# Mutating a nanobody against a Sorangium cellulosum PIN domain-containing protein

A binder at this site had to meet two kinds of chemistry at once. The largely helical surface of the target, a PIN domain-containing protein from Sorangium cellulosum, mixed leucine, valine, proline and alanine with glutamate and arginine. The problem was to cover nonpolar groups without depriving nearby charges and backbone atoms of polar partners.

Target sequence: MPPPLRGAAERQAVSEQQLDTHCWLWLVADPERIRRDVVEMLVAEGTDVYISAATAWEIVIKHALGELSLPIPPAEYIPSRMAALGHLSLPIEQRHSLQVAGLPPHHKDPLDRTLVAQAQGDRSSRCFVRTRTSHHELA

Starting nanobody (VHH): QVQLVESGGGLVQVGGSLRLSCVVSGSVSDFYLMGWYRQAPGKRREMVADIFSNGYTLYAGSVKGRFTISRDNAKKTSYLQMNNVKPEDTGVYYCRLLDNGKYWGQGTQVTVSS

Predicted starting complex, target first:
């Protein structure tokens, strides 16, 4: 029996990816800020990238507060860039919001807690891609 | 409708060079990512090179230093310059585009002979 195709198995294991907000913003506008191996995986043919409604909400809020600059309004930016990159919408369901209660208290940001809860959903195959190191924010 | 047409494939001697081209037709805007994959018989399709709209490039380790990807947005074209080719570079080379969807060309055969 031939050995499993390692690339296929690895792509299947990471075929569904949920991104945190900063990772998505960098992927769209400044992908060199993301580790090379992560960018390669995110743009690979077999990878489906999911963008949570919580990320859209966070972007809208930060933009309105002047904490995030975008070249066009978020209501135009987010759908157009998701379409351009072939990214998929991930809605927030009530169960995701309720699952926040089971998270450790060290995560204080409600939107970040919602992203984590969605990634941890029961038996989810989606991996949660977070960028732990930030160099710059989008212009 | 978006269509990708590869050209430039063929027979090349070990150590030689070949330039592949991919012309995009149809309605596209930013050409977020243009790239090349390849597939040898009995193997899975693998990434060779990608170029992003801002000029950032990625290469498979097996081709880094030997292959160069470039793009000309005015001509809606990406290029793969293959230098110092090896027998393991033999396969069908596919162009891809990520812009309002994921699109693939039909492939062009590259055969490296010793």
């Amino acid at each position: 029996m031939p050995p499993p195709l390692r690339g296929a198995a690895e792509r299947q294991a990471v075929s569904e990816q949920q991104l945190d907000t900063h990772c998505w913003l960098w992927l769209v506008a400044d992908p060199e800020r993301i580790r090379r191996d992560v960018v390669e995986m995110l743009v690979a043919e077999g990878t489906d990238v999911y963008i949570s409604a919580a990320t859209a909400w966070e972007i809208v809020i930060k933009h309105a507060l002047g904490e995030l600059s975008l070249p066009i309004p978020p209501a135009e930016y987010i759908p157009s860039r998701m379409a351009a990159l072939g990214h998929l919408s991930l809605p927030i369901e009530q169960r995701h919001s309720l699952q926040v209660a089971g998270l450790p208290p060290h995560h204080k940001d409600p939107l970040d807690r919602t992203l984590v809860a969605q990634a941890q959903g029961d038996r989810s195959s989606r991996c949660f891609v977070r960028t732990r190191t930030s160099h710059h924010e989008l212009a | 409708q978006v269509q990708l047409v590869e050209s430039g494939g063929g027979l090349v001697q070990v150590g030689g060079s070949l330039r592949l081209s991919c012309v995009v037709s149809g309605s596209v805007s930013d050409f977020y990512l243009m790239g090349w994959y390849r597939q040898a018989p009995g193997k899975r399709r693998e990434m060779v090179a990608d170029i992003f709209s801002n000029g950032y490039t990625l290469y498979a380790g097996s081709v880094k230093g030997r292959f160069t990807i470039s793009r000309d947005n005015a001509k809606k074209t990406s290029y793969l310059q293959m230098n110092n080719v090896k027998p393991e570079d033999t396969g069908v080379y596919y162009c891809r585009l990520l812009d309002n969807g994921k699109y693939w060309g039909q492939g062009t055969q590259v055969t490296v002979s010793s």

All structures and outcomes here came from computation, and no affinity was measured. Residues were numbered sequentially along each chain, without an antibody numbering scheme. Every mutation was made in the nanobody and compared with the parent sequence, the best design up to that step. The parent changed only where stated.

## 1. Lys102His

Lys102, in CDR3, only grazed the target's Glu45, Thr47 and Asp48. With histidine in its place, predicted binding was greatly improved, and the mutant became the parent sequence.

His102 packed against Glu45. Elsewhere, the nanobody's Trp104 gained a hydrogen bond to that glutamate, while its Leu58 lost contact with the target's Glu40. A compact ring probably suited this loop better than a flexible lysine whose charge had found no close partner.

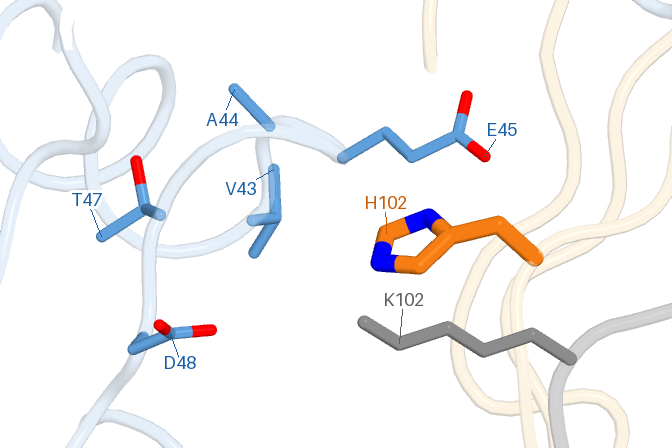
Lys102His near the target's Val43, Ala44, Glu45, Thr47 and Asp48, with the old side chain gray, the new one orange and target residues blue. Only one of the repeated predictions is pictured each time, with dashes for its possible hydrogen bonds; the discussion ignores those that don't recur across predictions.

## 2. Tyr56Phe

In CDR2, Tyr56 lay against the target's Pro31 and Glu32. Removing its hydroxyl left predicted binding essentially unchanged.

Phe56 kept the same partners, and the nanobody's Trp104 picked up a contact with the target's Leu5. The hydroxyl appeared to contribute little beyond what the ring supplied.

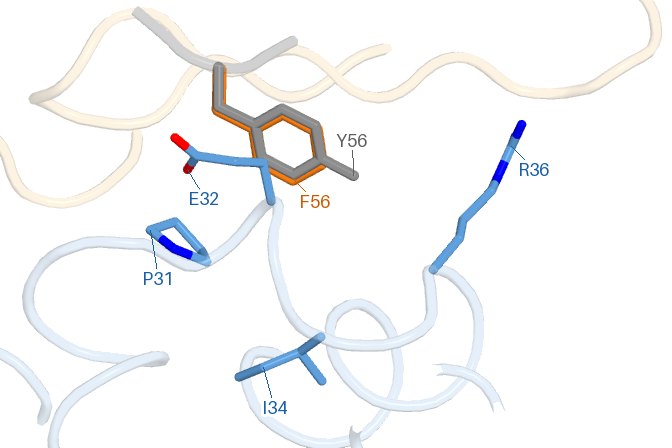
Tyr56Phe beside the target's Pro31, Glu32, Ile34 and Arg36.

## 3. Tyr59Trp

Tyr59 of CDR2 used its backbone to hydrogen-bond to the target's Arg36. After the change to tryptophan, predicted binding was about the same.

Trp59 lacked that bond and merely brushed Arg36 and Glu40, while the nanobody's Leu58 and Trp104 gained contacts with the target's Glu40 and Leu5, respectively. Either the bond mattered little or the added packing offset its loss.

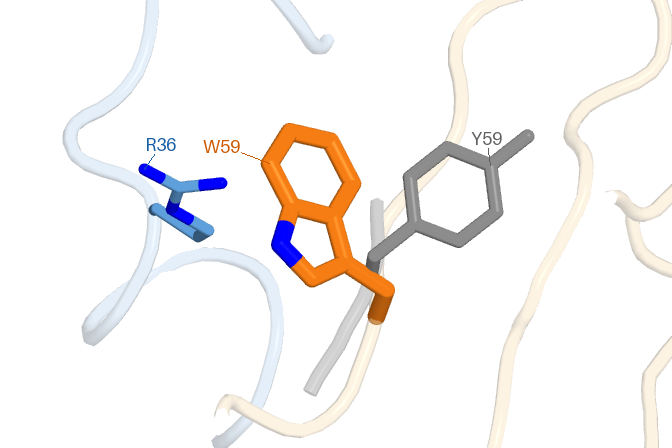
Tyr59Trp shown with the target's Arg36.

## 4. Phe52Asn

The ring of Phe52, in CDR2, rested on the target's Pro31 and Val39. Substituting asparagine was predicted to diminish binding severely.

The mutant could not be placed on the target with confidence, so no new contacts could be assigned. A small polar amide was probably a poor replacement for a broad ring over these nonpolar side chains.

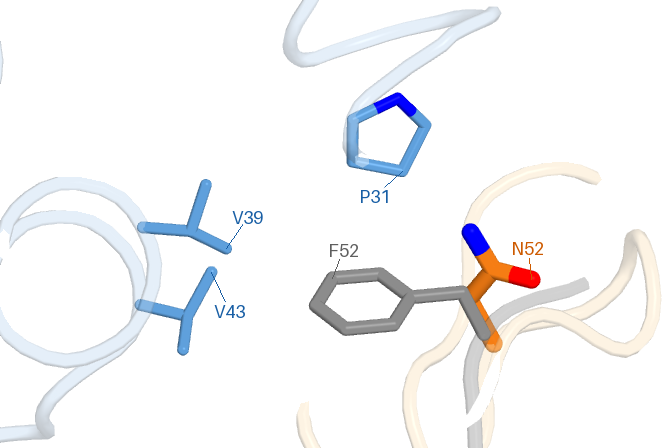
Phe52Asn, with the mutant overlaid on the parent's pose, near the target's Pro31, Val39 and Val43.

## 5. His102Tyr

The parent's His102 packed against the target's Glu45. Exchanging it for tyrosine was predicted to impair binding strongly.

Tyr102 still lay on Glu45 and added hydrogen bonds to the target backbone at Val43 and Ala44, so the contacts did not explain the loss. The longer ring may have fitted less comfortably, but the firmer lesson was that extra hydrogen bonds did not guarantee a better prediction.

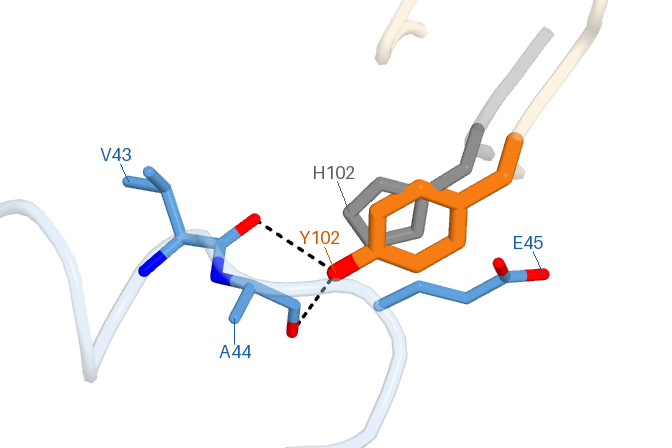
His102Tyr next to the target's Val43, Ala44 and Glu45.

## 6. Asn54Thr

Asn54, in CDR2, formed hydrogen bonds with the target's Glu32 and the backbone of Ala29. Predicted binding was effectively unchanged with threonine.

Thr54 made only glancing contact with Ala29 and Pro31. The asparagine's bonds therefore seemed dispensable, at least when another small polar residue took its place.

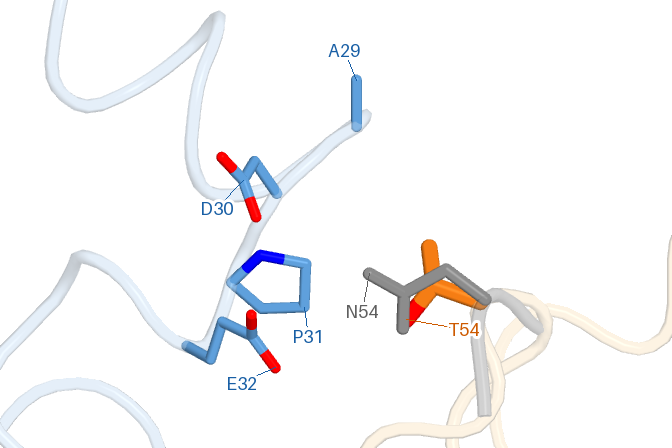
Asn54Thr alongside the target's Ala29, Asp30, Pro31 and Glu32.

## 7. Arg96Val

Arg96 of CDR3 donated a hydrogen bond to the target backbone at Val43. When it was replaced by valine, predicted binding was reduced.

Val96 had no consistent contact with the target, and the nanobody shifted. Its Tyr32 left the target's Leu27 and Leu85 for a hydrogen bond to the Val28 backbone and packing on Arg81 and Ala84. Its Leu33 also came away from Val43. The long arginine had probably helped hold the pose through a bond that valine could not supply.

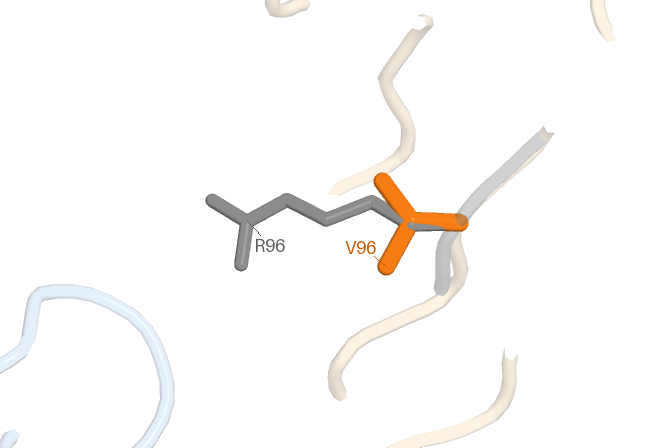
Arg96Val, with the parent overlaid on the new pose and no target residue near enough to be drawn.

## 8. Leu98Asp

Leu98, also in CDR3, sat against the target's Val43. Introducing aspartate was predicted to diminish binding sharply.

No reliable arrangement of the complex emerged. A carboxylate facing valine would give up water without gaining a polar partner, which plausibly accounted for the result.

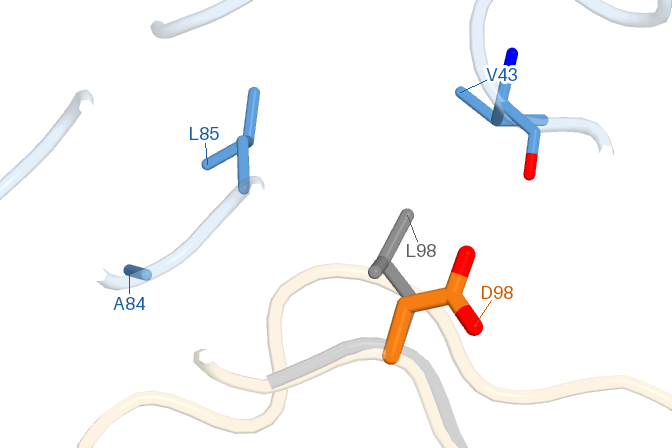
Leu98Asp, with the mutant overlaid on the parent's pose, near the target's Val43, Ala84 and Leu85.

## 9. Leu98Tyr

The same leucine, in contact with the target's Val43, was next changed to tyrosine. This was predicted to boost binding, and the new parent sequence carried Tyr98 together with His102.

Tyr98 retained the Val43 contact, extended its packing to Leu85 and hydrogen-bonded to the Leu85 backbone. It probably suited the spot by pairing a broad nonpolar face with an uncharged polar tip, although this mutation could not separate the two contributions.

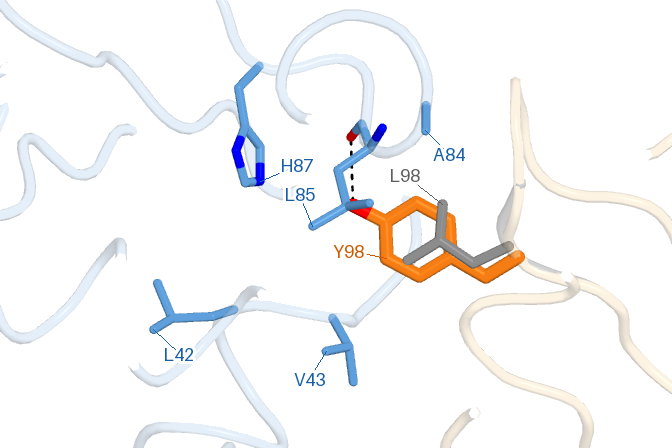
Leu98Tyr among the target's Leu42, Val43, Ala84, Leu85 and His87.

## 10. Asn54Val

In the updated parent, Asn54 hydrogen-bonded to the target's Glu32. Valine at this position was predicted to impair binding.

The pose moved, and Val54 only skimmed Ala29 and Pro31. Threonine, of nearly the same shape, had been tolerated in the previous parent without bonding to Glu32. The likelier fault was thus a wholly nonpolar side chain close to the target's acidic Asp30 and Glu32.

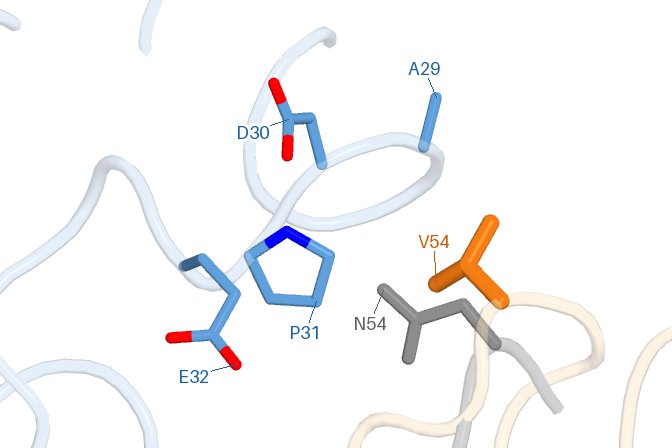
Asn54Val beside the target's Ala29, Asp30, Pro31 and Glu32.

## 11. Tyr32Phe

Tyr32, in CDR1, packed on the target's Leu85 and hydrogen-bonded to the backbone of Leu27. With phenylalanine, predicted binding stayed at about the parent's level.

Phe32 gave up the bond but nestled against Leu27, Val28 and Leu85. Wider hydrophobic contact may have made up for the missing hydroxyl.

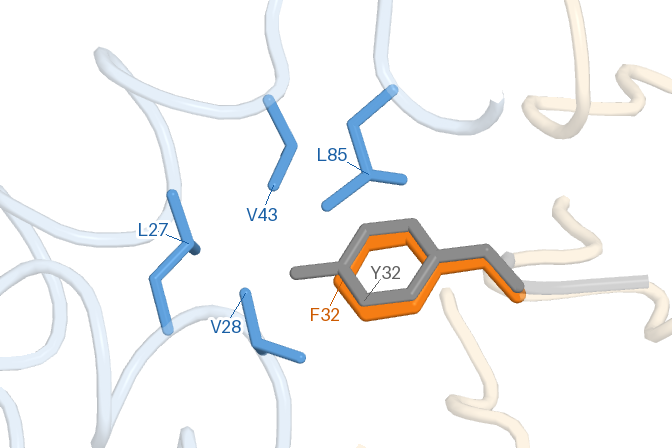
Tyr32Phe with the target's Leu27, Val28, Val43 and Leu85.

## 12. Tyr56Met

Tyr56 still covered the target's Pro31 and Glu32 when it was changed to methionine. Predicted binding was reduced.

Met56 touched the same residues. The backbone hydrogen bond to the target's Arg36 passed from the nanobody's Tyr59 to Thr57, and its Met47 and Leu58 gained contact with the target's Glu40. These contacts offered no clear explanation, though a flexible chain may have covered proline less well than the flat rings of tyrosine and phenylalanine.

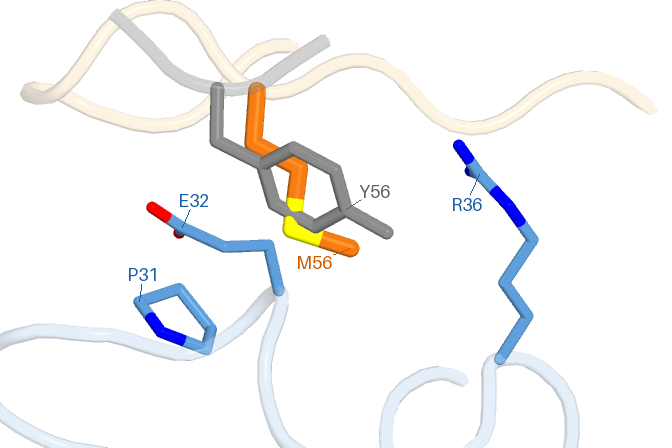
Tyr56Met near the target's Pro31, Glu32 and Arg36.

## 13. Tyr32Lys

Lysine replaced Tyr32, whose partners on the target were Leu85 and the Leu27 backbone. The mutation was predicted to impair binding severely.

The position of the mutant on the target was too uncertain to interpret. Since phenylalanine had been tolerated, the cause was probably the loss of the ring, the arrival of a charge among nonpolar residues, or both.

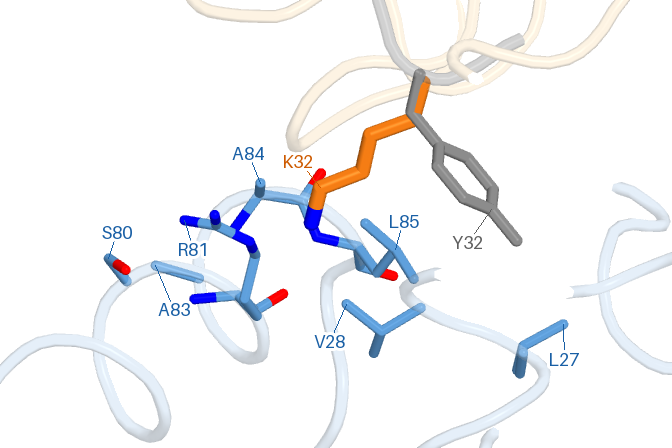
Tyr32Lys, with the mutant overlaid on the parent's pose, near target residues including Leu27, Val28, Arg81, Ala84 and Leu85.

## 14. Phe52Leu

Phe52 spanned the target's Pro31, Val39 and Val43 in this parent. With leucine there, predicted binding was greatly reduced.

As with asparagine, no trustworthy model of the complex was obtained. Leucine preserved nonpolar character, so hydrophobicity alone seemed insufficient. The patch probably needed the size and flat shape of the ring.

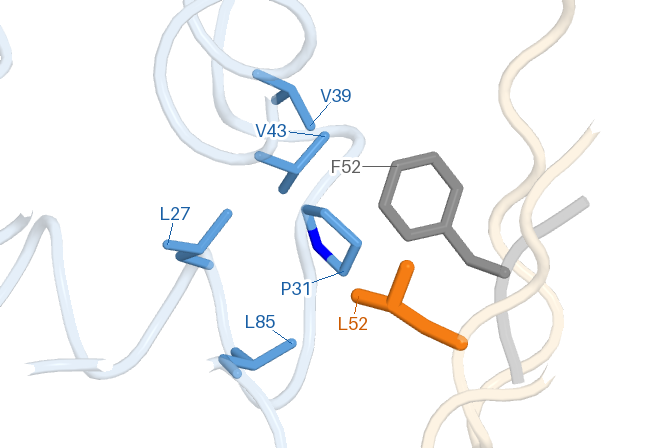
Phe52Leu with the target's Leu27, Pro31, Val39, Val43 and Leu85.

## 15. Asn54Ile

Asn54, the hydrogen-bonding partner of the target's Glu32, was changed to isoleucine. This was predicted to diminish binding by a wide margin.

Ile54 packed against Pro31 and made no bond to Glu32. The loss exceeded that with valine, suggesting that added nonpolar bulk was unwelcome at this acidic edge even when it found a surface to rest on.

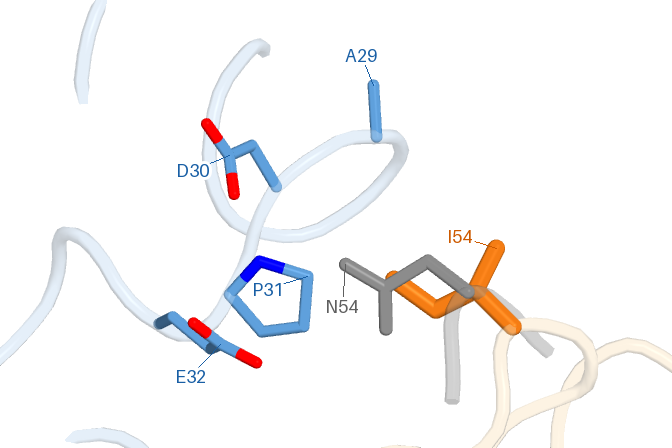
Asn54Ile next to the target's Ala29, Asp30, Pro31 and Glu32.

## 16. Asn54Lys

Lysine was then placed at position 54, where asparagine bonded to the target's Glu32. Predicted binding was heavily reduced.

Lys54 formed no salt bridge and scarcely reached Ala29. The pose shifted, with the nanobody's Tyr59 losing its backbone bond to the target's Arg36 and its Trp104 gaining packing on Glu45. Despite the complementary charge, lysine was probably too long for a position that had accepted only small polar residues.

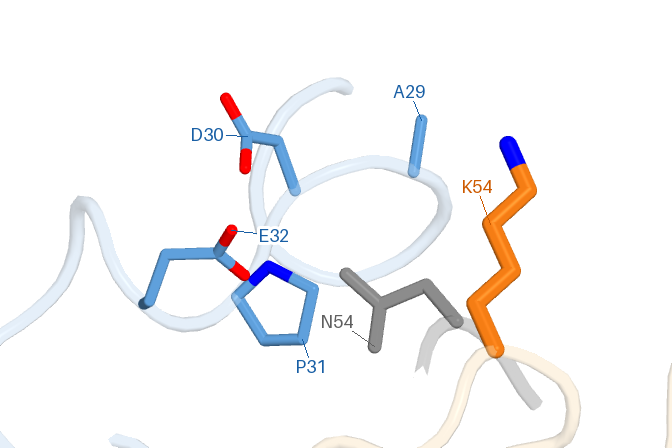
Asn54Lys near the target's Ala29, Asp30, Pro31 and Glu32.

## 17. Leu58Ile

Leu58 of CDR2 leaned on the target's Arg36. Switching to its isomer, isoleucine, left predicted binding largely unchanged.

Ile58 contacted Val39 and Glu40 as well as Arg36, and the nanobody's Met47 also reached Glu40. Either branching pattern seemed adequate, and the wider contact brought no evident benefit.

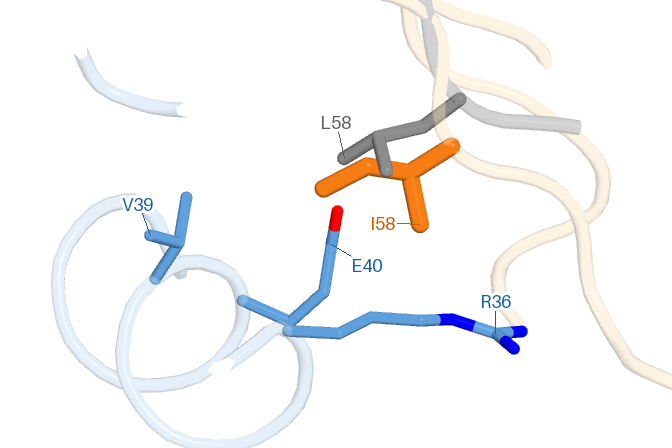
Leu58Ile against the target's Arg36, Val39 and Glu40.

## 18. Tyr56Trp

Tyr56, lying on the target's Pro31 and Glu32, was enlarged to tryptophan. Predicted binding was comparable to that of the parent sequence.

Trp56 kept both partners, although the nanobody's Phe52 lost contact with the target's Val43. Together with the phenylalanine and methionine results, this suggested that an aromatic face mattered more than its exact size.

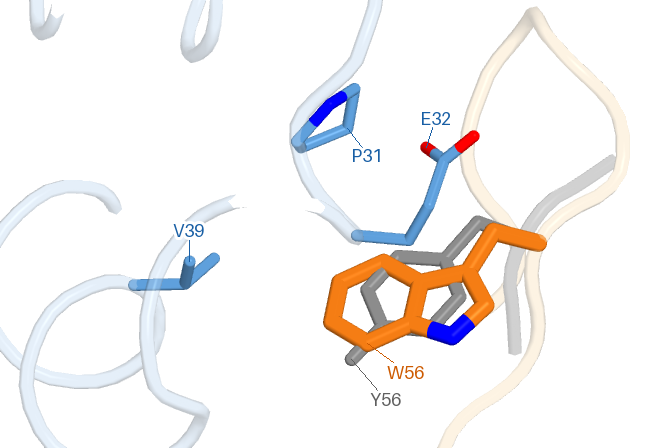
Tyr56Trp beside the target's Pro31, Glu32 and Val39.

## The final design and what the target favored

The best design was Leu98Tyr/Lys102His. Its predicted binding was greatly improved over that of the starting nanobody, and its interface was modelled with confidence.

Final sequence: QVQLVESGGGLVQVGGSLRLSCVVSGSVSDFYLMGWYRQAPGKRREMVADIFSNGYTLYAGSVKGRFTISRDNAKKTSYLQMNNVKPEDTGVYYCRLYDNGHYWGQGTQVTVSS

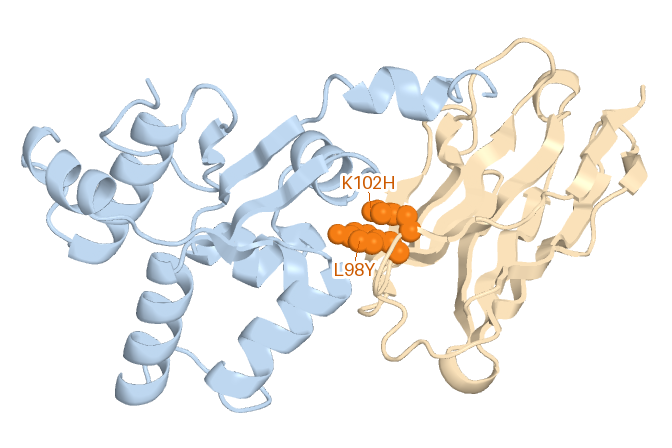
The whole final complex, with the target pale blue, the nanobody pale orange and the mutated side chains Tyr98 and His102 as orange spheres.

The predictions favored aromatic rings over the target's nonpolar residues. On the nanobody, these were phenylalanine at 52 across Pro31, Val39 and Val43, tyrosine or phenylalanine at 32 against Leu85, and tyrosine at 98 on Val43 and Leu85. Position 56, over Pro31 and Glu32, accepted tyrosine, phenylalanine or tryptophan.

At the polar contacts, the predictions favored a small, uncharged polar residue at 54 near the target's Glu32, arginine at 96 reaching the Val43 backbone, and histidine at 102 against Glu45. Positions 58 and 59, by the target's Arg36, tolerated the conservative changes tried. Leu33, Asn100 and Trp104 of the nanobody also touched the target, but their requirements went untested.

The choices to avoid, according to the predictions, were charges facing the nonpolar patch at 32 or 98, the nonaromatic replacements tried at 52 and 56, nonpolar or long side chains at 54, a short nonpolar one at 96, and lysine or tyrosine at 102.